# Designing an antibody against an NTF2-related export protein

The target is an NTF2-related export protein from Pezizales, possibly a single domain of it: MANSNGSKESHIRLAAEGAKRFVETYYPALNSDRTALASFYHPAASIVWNGNPIASGEAFAAFFASMPDSHYDVQSYDAQPMQFDVKGSCSFVLIVSGSVKYGELKEQRGFSETFVLKPVEVQPTRYLISTQGFRLVV

The starting binder is an antibody Fv, with heavy-chain and light-chain variable domains: VH: QVQLVQSGAEVKKPGASVKVSCKASGYTLDMFPINWMRQAPGQGLEWMGWIFKMIEADKYADKFQGRVTFTLDTSISTAYMELSRLRSDDTAVYYCARAPDGDVEDDYWGQGTLVTVSS VL: DVVMTQSPLSLPVTLGQPASISCRSSQSLLDKKGNEYLHWYLQKPGQSPQLLIYKGSNLASGVPDRFSGSGSGTDFTLKISRVEAEDVGVYYCMQTLGSSHTFGQGTKLEIK

Here is the predicted structure of the unmutated complex.
Amino acid sequence: MANSNGSKESHIRLAAEGAKRFVETYYPALNSDRTALASFYHPAASIVWNGNPIASGEAFAAFFASMPDSHYDVQSYDAQPMQFDVKGSCSFVLIVSGSVKYGELKEQRGFSETFVLKPVEVQPTRYLISTQGFRLVV
Amino acid sequence: QVQLVQSGAEVKKPGASVKVSCKASGYTLDMFPINWMRQAPGQGLEWMGWIFKMIEADKYADKFQGRVTFTLDTSISTAYMELSRLRSDDTAVYYCARAPDGDVEDDYWGQGTLVTVSS
Amino acid sequence: DVVMTQSPLSLPVTLGQPASISCRSSQSLLDKKGNEYLHWYLQKPGQSPQLLIYKGSNLASGVPDRFSGSGSGTDFTLKISRVEAEDVGVYYCMQTLGSSHTFGQGTKLEIK
Repeated sequence: MANSNGSKESHIRLAAEGAKRFVETYYPALNSDRTALASFYHPAASIVWNGNPIASGEAFAAFFASMPDSHYDVQSYDAQPMQFDVKGSCSFVLIVSGSVKYGELKEQRGFSETFVLKPVEVQPTRYLISTQGFRLVV
Repeated sequence: QVQLVQSGAEVKKPGASVKVSCKASGYTLDMFPINWMRQAPGQGLEWMGWIFKMIEADKYADKFQGRVTFTLDTSISTAYMELSRLRSDDTAVYYCARAPDGDVEDDYWGQGTLVTVSS
Repeated sequence: DVVMTQSPLSLPVTLGQPASISCRSSQSLLDKKGNEYLHWYLQKPGQSPQLLIYKGSNLASGVPDRFSGSGSGTDFTLKISRVEAEDVGVYYCMQTLGSSHTFGQGTKLEIK
């Protein structure tokens, strides 16, 4: 059963704040500190990157270490709260759009990326990637 | 451990095509760029291009554009280089390599494939 | 294309003495993050090339520390502090800043 309008609005704000913190840390790591990438992932994360399944956050970090330097520019993102637990924490879906260059490829490519993020018990609340789908677009 | 094993030497006539294979083991072929180089007898190394399936990108050196094609067959972990309209100055040893292109501190080269083009 | 110029092209060296090889590019190999996209390879007689130095100054895995790389922008140097018999071969610099990669002409190192 849906909660009061005020409770739904607070969950939307929580997801938006979590999304902002995630985007502000994840994409800089892609650009400058790829050895830290594995720490963003849930141990059972499901990853499909540009149509390719990747087995784990560790495998993703190894893949990205072999890539040319990336220059992600996040242009917009939206978050929707999903499941709430008995403590009031929630998973949320995050949709990110922007552009990226991969070093010597030189052409700017659009991208679209979806995450499902799950909270962990720390202060401030931190989120781990449980699902990721990434796609390069024209 | 990472290995790249290439197909054997070939002798071709001018105008023919050649397809050199490069079988990868010890890593997932799609997740790294594969570079192709050649070396004519007594000459230096010449870069031909690369293919990187994970980002759906490739690049061919201008000299070879229109004559060379790189492909992968991921089901057998094998990369291919096909060079068409061969001429005598295409006689060379051809190499595949997983070479530095990002923060990778190692590289791996195939053993080379001699292609001889003679009439 | 970026032109890579090596000097000398032939380098006879007395065993145990230092050696130095220069590589110059027609344009800067520095990216926006401060990485130098210049690498050094050794091709020993009858073998495939092997990586010695990547990104200007970083030793590749398993390479002895008597090898070192230095330089910035357009001028790069490979140094061997004490040449050993196993160092014989042809040395190449390679740039990977552009999407088209370029090798230098090679420097043949020989023991006098």

The target site includes hydrophobic residues (Trp49, Ile54, Phe63, Met67, Pro68), basic ones (Arg109, Arg135) and acidic ones (Asp69, Glu104), along with Asn50, Asn52, Ala65 and Ser66. Numbering runs sequentially along each chain rather than following an antibody scheme. All structures and outcomes here are computed predictions, not measurements.

Each design is made from, and compared with, the best one so far, called the template.

## Design 1

The starting Fv has no reliable placement on the target, so its contacts are unknown. What does heavy-chain Asp101→Phe, in CDR-H3, do?

Result: The mutation is predicted to stabilize the complex, and this design becomes the template. Phe101 rests against target Pro68. An aromatic face probably suits the nonpolar proline ring better than a carboxylate, which is costly to take out of water.

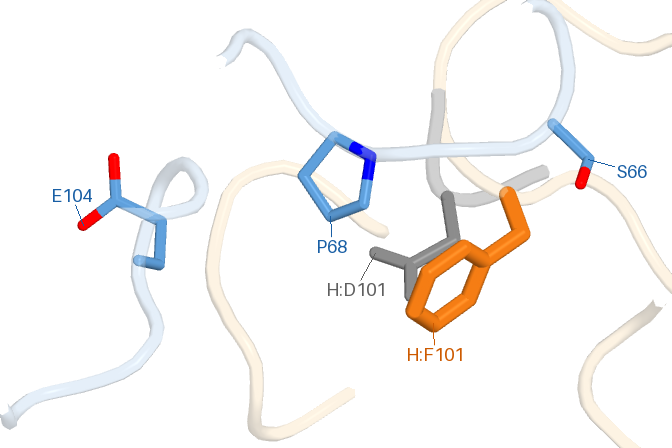
Heavy-chain Asp101→Phe, with the old side chain in gray, the new one in orange, and target Ser66, Pro68 and Glu104 in blue. In every panel, a dashed line is a polar contact in that particular model; the description keeps to bonds found in a majority of the models.

## Design 2

Heavy-chain Asp103, in CDR-H3, lies near another negative charge, target Asp69. How does Asp103→Trp fare?

Result: Predicted stability is about the same, and the template stays. Trp103 meets target Met67 and Pro68, but heavy-chain Met31, Phe52 and Val104 lose their packing with target Ile54, Phe63 and Ala65, respectively. Light-chain Asp31 also comes near the like-charged target Glu104. The bulky ring may shift the binder enough to cancel its local gain.

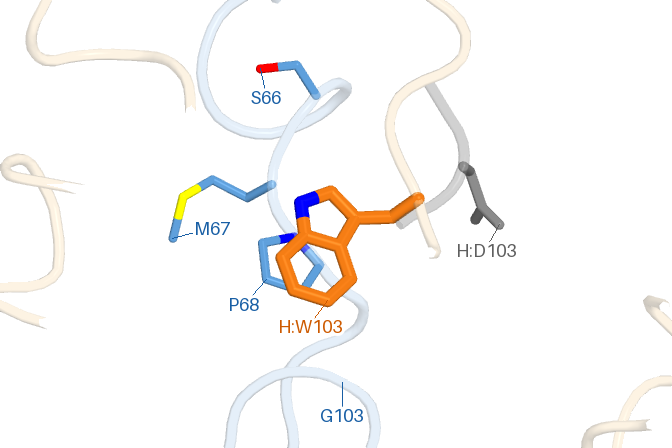
Heavy-chain Asp103→Trp beside target Ser66, Met67, Pro68 and Gly103, with the old binder overlaid on the new pose.

## Design 3

Heavy-chain Glu56, in CDR-H2, forms a salt bridge with target Arg109. What follows from Glu56→Ala?

Result: This change is predicted to destabilize the complex and is dropped. Ala56 makes a backbone hydrogen bond to Arg109, but the salt bridge is gone, as is the packing of heavy-chain Val104 against target Ala65. The backbone bond apparently cannot replace a negative charge beside the arginine.

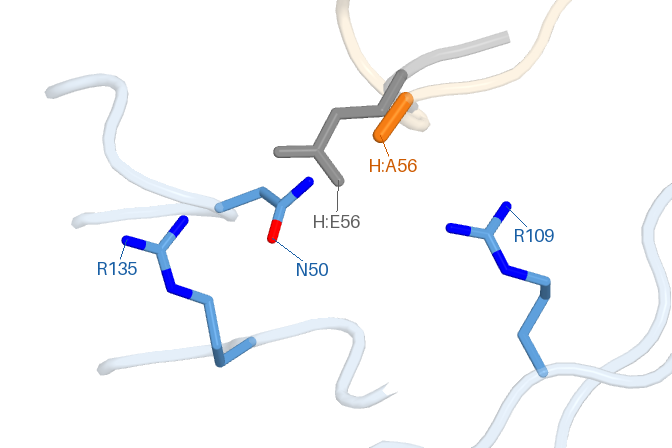
Heavy-chain Glu56→Ala with target Asn50, Arg109 and Arg135.

## Design 4

In CDR-H2, heavy-chain Phe52 lies against target Phe63 and Met67, while Glu56 pairs with target Arg109. In CDR-H3, Gly102 grazes target Ser66, Met67 and Pro68, and Val104 contacts target Ala65 and Ser66. What happens with heavy-chain Phe52→His, Glu56→Leu, Gly102→Ile and Val104→Gly together?

Result: The set is predicted to destabilize the complex greatly and is discarded. No reliable pose remains from which to read contacts. Losing the Glu56 charge plausibly contributes, as in design 3, but the mutations cannot be judged separately.

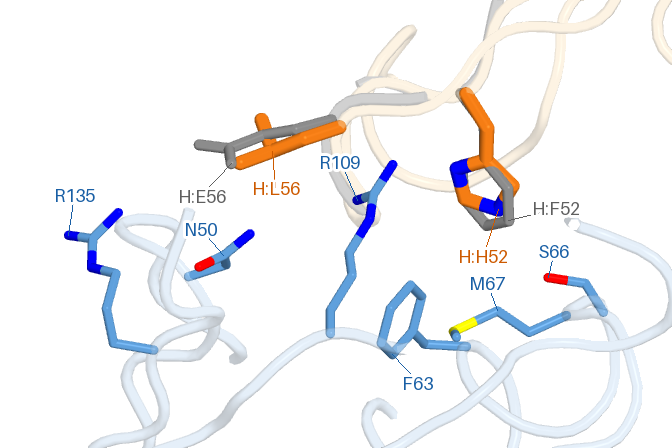
Heavy-chain Glu56→Leu and Phe52→His with target Asn50, Phe63, Ser66, Met67, Arg109 and Arg135.

## Design 5

In CDR-H1, heavy-chain Asp30 brushes target Asn52 and Phe32 leans on target Ser66. Heavy-chain Met54, in CDR-H2, nestles among target Trp49, Asn52, Ile54 and Phe63, with a backbone hydrogen bond to Asn50. Light-chain Lys33, in CDR-L1, forms a salt bridge with target Asp69. What do heavy-chain Asp30→Ser, Phe32→Ser and Met54→Leu do alongside light-chain Lys33→Trp?

Result: Strong destabilization is predicted, with no dependable binding geometry, so the template is unchanged. Altered hydrophobic packing and the loss of a charge pair could both be responsible.

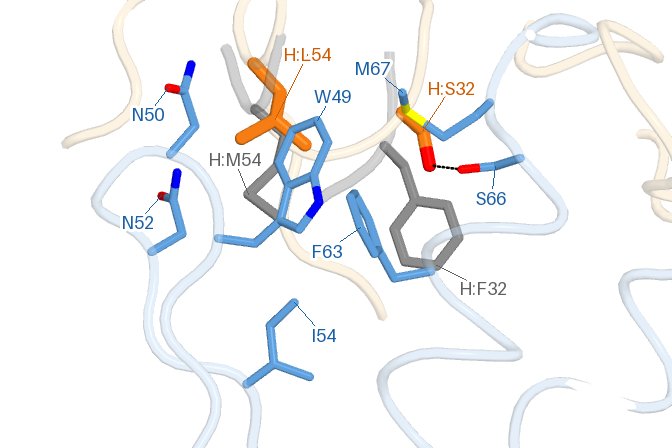
Heavy-chain Met54→Leu and Phe32→Ser among target residues including Trp49, Ile54, Phe63 and Ser66.

## Design 6

Heavy-chain Met31 (CDR-H1) contacts target Ile54 and Phe63. Heavy-chain Ile55 (CDR-H2) sits against target Trp49, Met67 and Tyr102, and its backbone bonds to Arg109. Light-chain Lys33 pairs with target Asp69, and light-chain Gly98 (CDR-L3) just reaches target Glu104. How does the complex respond to heavy-chain Met31→Ser and Ile55→Trp with light-chain Lys33→Asn and Gly98→Asn?

Result: These mutations are predicted to destabilize it severely, and none is kept. The binder can no longer be placed with confidence. Tryptophan may be too large for the space isoleucine fills, while serine gives up nonpolar surface and asparagine lacks the lysine's charge.

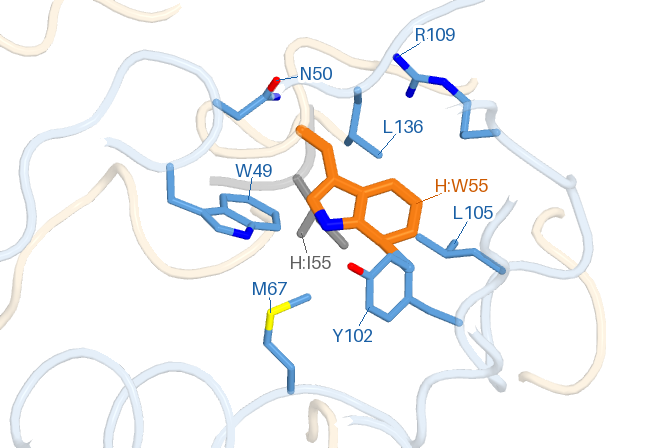
Heavy-chain Ile55→Trp among target residues including Trp49, Met67, Tyr102 and Arg109.

## Design 7

Heavy-chain Gly102 and Val104 line the target stretch from Ala65 to Pro68. Light-chain Lys33 bridges to target Asp69, and light-chain Leu97 (CDR-L3) skims target Glu104. What is the effect of heavy-chain Gly102→Pro and Val104→Ala plus light-chain Lys33→Gln and Leu97→Ile?

Result: The combination is predicted to destabilize the complex sharply, leaving the pose unresolved, and the template stands. Proline may distort CDR-H3, and glutamine cannot form a salt bridge. Each replacement of Lys33 so far has come with other mutations, so its own share is unknown.

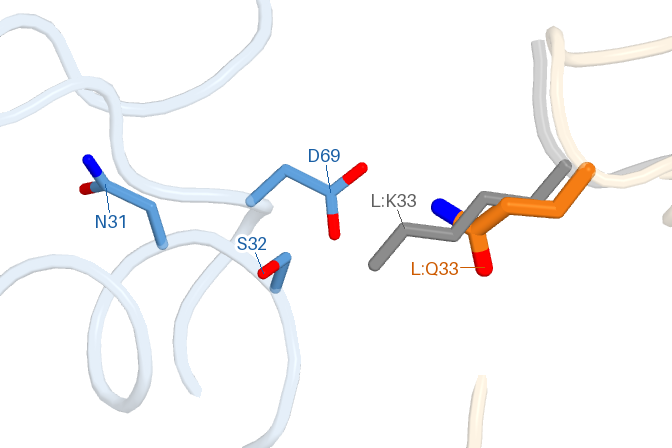
Light-chain Lys33→Gln near target Asn31, Ser32 and Asp69, with the variant overlaid on the template's pose.

## Design 8

Heavy-chain Met54 contacts target Trp49, Asn52, Ile54 and Phe63, and bonds through its backbone to Asn50. What does Met54→Leu do alone?

Result: Even by itself, it is predicted to destabilize the complex greatly, with no trustworthy pose, and it is rejected. Both residues are hydrophobic, so shape is the likely issue: slender, flexible methionine may fit where branched leucine cannot. This mutation could suffice to explain design 5, though that does not clear the others made there.

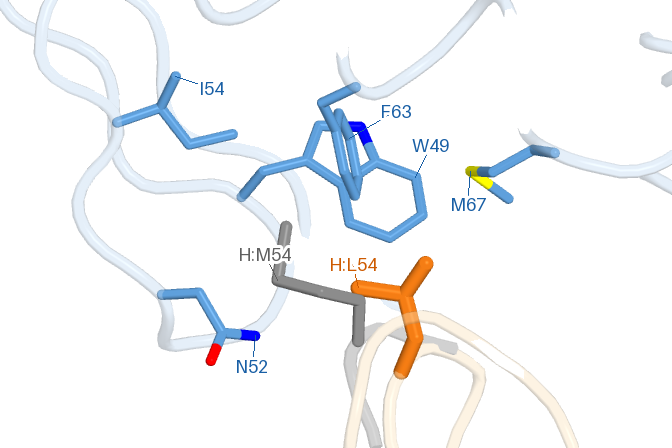
Heavy-chain Met54→Leu with target Trp49, Asn52, Ile54, Phe63 and Met67.

## Design 9

Heavy-chain Ala99, in CDR-H3, has no consistent contact with the target. What comes of Ala99→Arg?

Result: Arginine is predicted to stabilize the complex and joins Phe101 in the new template. It has no consistent target contact either, so direct interactions do not explain the gain. Nearby, heavy-chain Pro100 now packs against target Ser66, and Phe101 forms a backbone-to-backbone hydrogen bond with that serine. This suggests an indirect effect on loop shape.

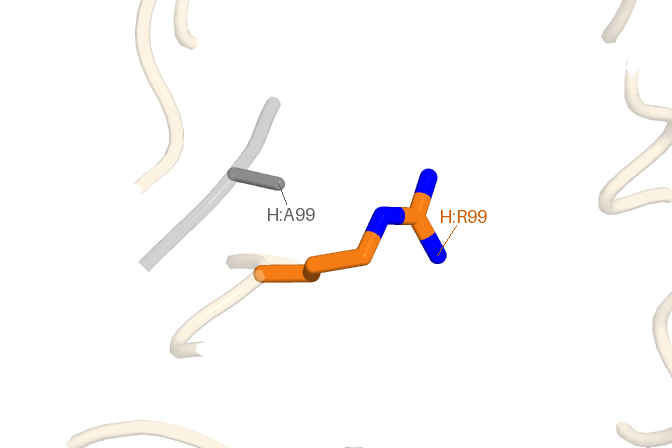
Heavy-chain Ala99→Arg, with no target residue near enough to be drawn.

## Design 10

In this template, heavy-chain Glu56 pairs with target Arg135, and heavy-chain Gly102 shares a backbone hydrogen bond with target Ser66. Light-chain Asn35 and Tyr37, in CDR-L1, lightly touch target Asp69. How do heavy-chain Glu56→Ala and Gly102→Pro fare with light-chain Asn35→Leu and Tyr37→Phe?

Result: A large destabilization is predicted, without a reliable pose, and the design is set aside. Glu56→Ala was already unfavorable alone. Proline, which restricts the backbone and lacks an amide hydrogen, may also disturb the pairing with Ser66.

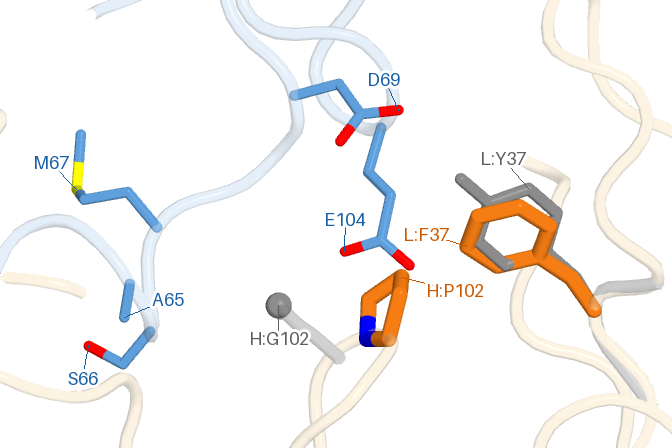
Heavy-chain Gly102→Pro and light-chain Tyr37→Phe, overlaid on the template's pose, with target Ala65, Ser66, Met67, Asp69 and Glu104.

## Design 11

Heavy-chain Phe32 rests on target Ser66. What does adding a hydroxyl through Phe32→Tyr do?

Result: The complex is predicted to be about as stable as before, so the template keeps phenylalanine. Tyr32 makes the same contact, which suggests that the shared ring does the packing and the hydroxyl adds little.

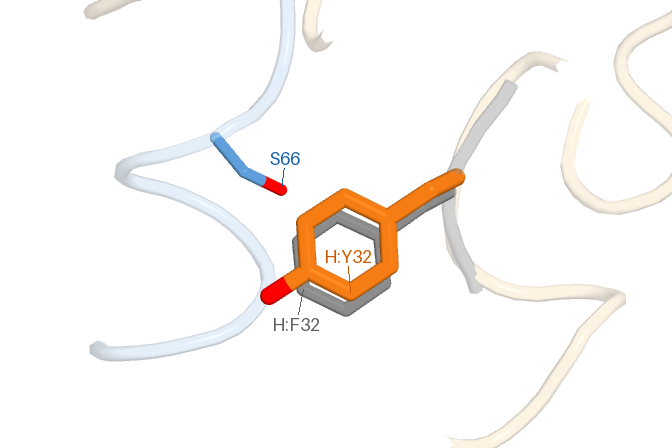
Heavy-chain Phe32→Tyr beside target Ser66.

## Design 12

Heavy-chain Gly102 bonds backbone to backbone with target Ser66. What happens with Gly102→Ser?

Result: The mutation is predicted to be roughly neutral and is not carried forward. Ser102 instead hydrogen-bonds to the backbone of target Ala65 and Met67. One polar arrangement seems to replace another of similar worth.

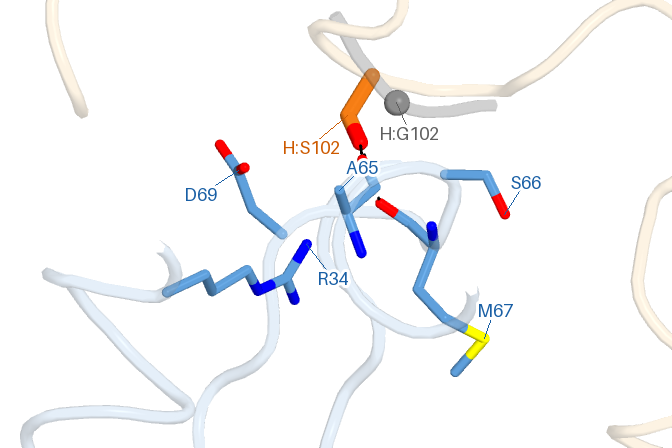
Heavy-chain Gly102→Ser with target Arg34, Ala65, Ser66, Met67 and Asp69.

## Design 13

Heavy-chain Asp30 grazes target Asn52, and heavy-chain Pro100 lies against target Ser66. Light-chain Asp31 (CDR-L1) is near the like-charged target Asp69, and light-chain Ser99 (CDR-L3) brushes target Glu104. What follows from heavy-chain Asp30→Leu and Pro100→Asn with light-chain Asp31→Asn and Ser99→Ala?

Result: Together they are predicted to stabilize the complex, and all enter the template. Heavy-chain Leu30 packs against Asn52, while Asn100 retains the Ser66 contact. Light-chain Asn31 lightly touches Asp69 and Glu104, and light-chain Ala99 bonds backbone to backbone with Glu104. Closer packing, less repulsion and the new hydrogen bond may each help, but no mutation can be credited alone.

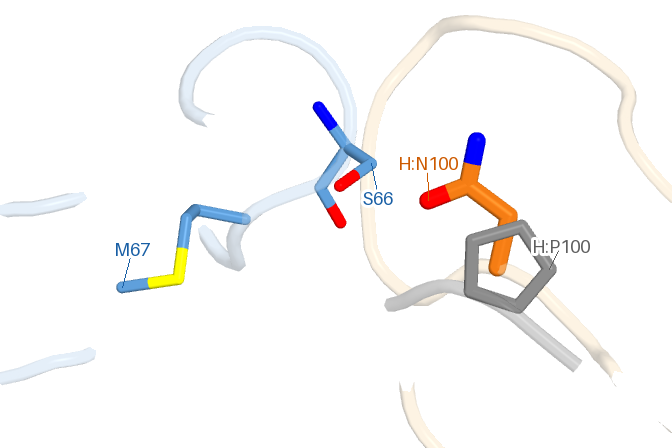
Heavy-chain Pro100→Asn with target Ser66 and Met67.

## Design 14

Light-chain Gly98 makes only glancing contact with target Glu104. How does Gly98→Gln fare?

Result: Predicted stability is essentially unchanged, and the template stays. Gln98 still only skims Glu104, although light-chain Tyr37 gains a hydrogen bond to target Asp69. The longer side chain appears to find no useful partner.

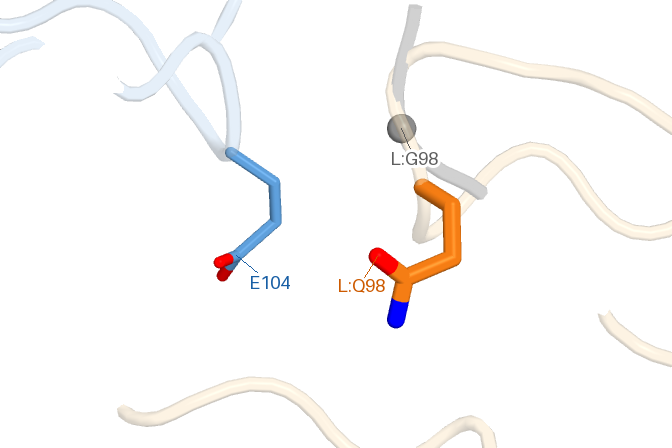
Light-chain Gly98→Gln beside target Glu104.

## What this target wants from a binder

The best overall is design 13: VH: QVQLVQSGAEVKKPGASVKVSCKASGYTLLMFPINWMRQAPGQGLEWMGWIFKMIEADKYADKFQGRVTFTLDTSISTAYMELSRLRSDDTAVYYCARRNFGDVEDDYWGQGTLVTVSS VL: DVVMTQSPLSLPVTLGQPASISCRSSQSLLNKKGNEYLHWYLQKPGQSPQLLIYKGSNLASGVPDRFSGSGSGTDFTLKISRVEAEDVGVYYCMQTLGASHTFGQGTKLEIK

It carries heavy-chain Asp30→Leu, Ala99→Arg, Pro100→Asn and Asp101→Phe, with light-chain Asp31→Asn and Ser99→Ala. Its complex is predicted to be far more stable than the starting one, though confidence in the modelled interface is moderate.

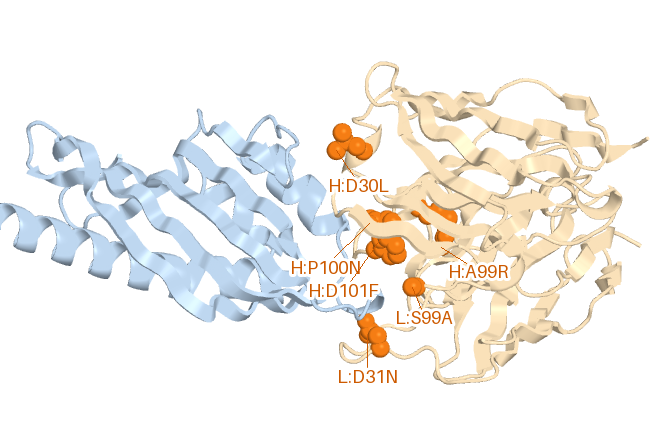
The final complex, with the target in pale blue, the binder in pale orange and side chains that differ from the start as orange spheres.

The predictions favor a closely fitted hydrophobic core, with heavy-chain Met31, Phe52, Met54 and Ile55 covering target Trp49, Ile54, Phe63 and Met67. Beside it, heavy-chain Glu56 supplies a negative charge for target Arg109 and Arg135. Within this group, single mutations support keeping Met54 and Glu56.

In CDR-H3, they favor an aromatic ring at 101 against target Pro68, arginine at 99, and a small glycine or serine at 102 that can hydrogen-bond to the target backbone. Either phenylalanine or tyrosine serves at heavy-chain 32. The light chain faces the acidic target Asp69 and Glu104, where a positive residue at 33 and a neutral one at 31 appear suitable, though that evidence comes from combined mutations.

The changes to avoid are leucine at heavy-chain 54 and loss of the acid at heavy-chain 56. Less certainly, the predictions also argue against tryptophan at heavy-chain 55, proline or isoleucine at heavy-chain 102, and removal of the charge at light-chain 33.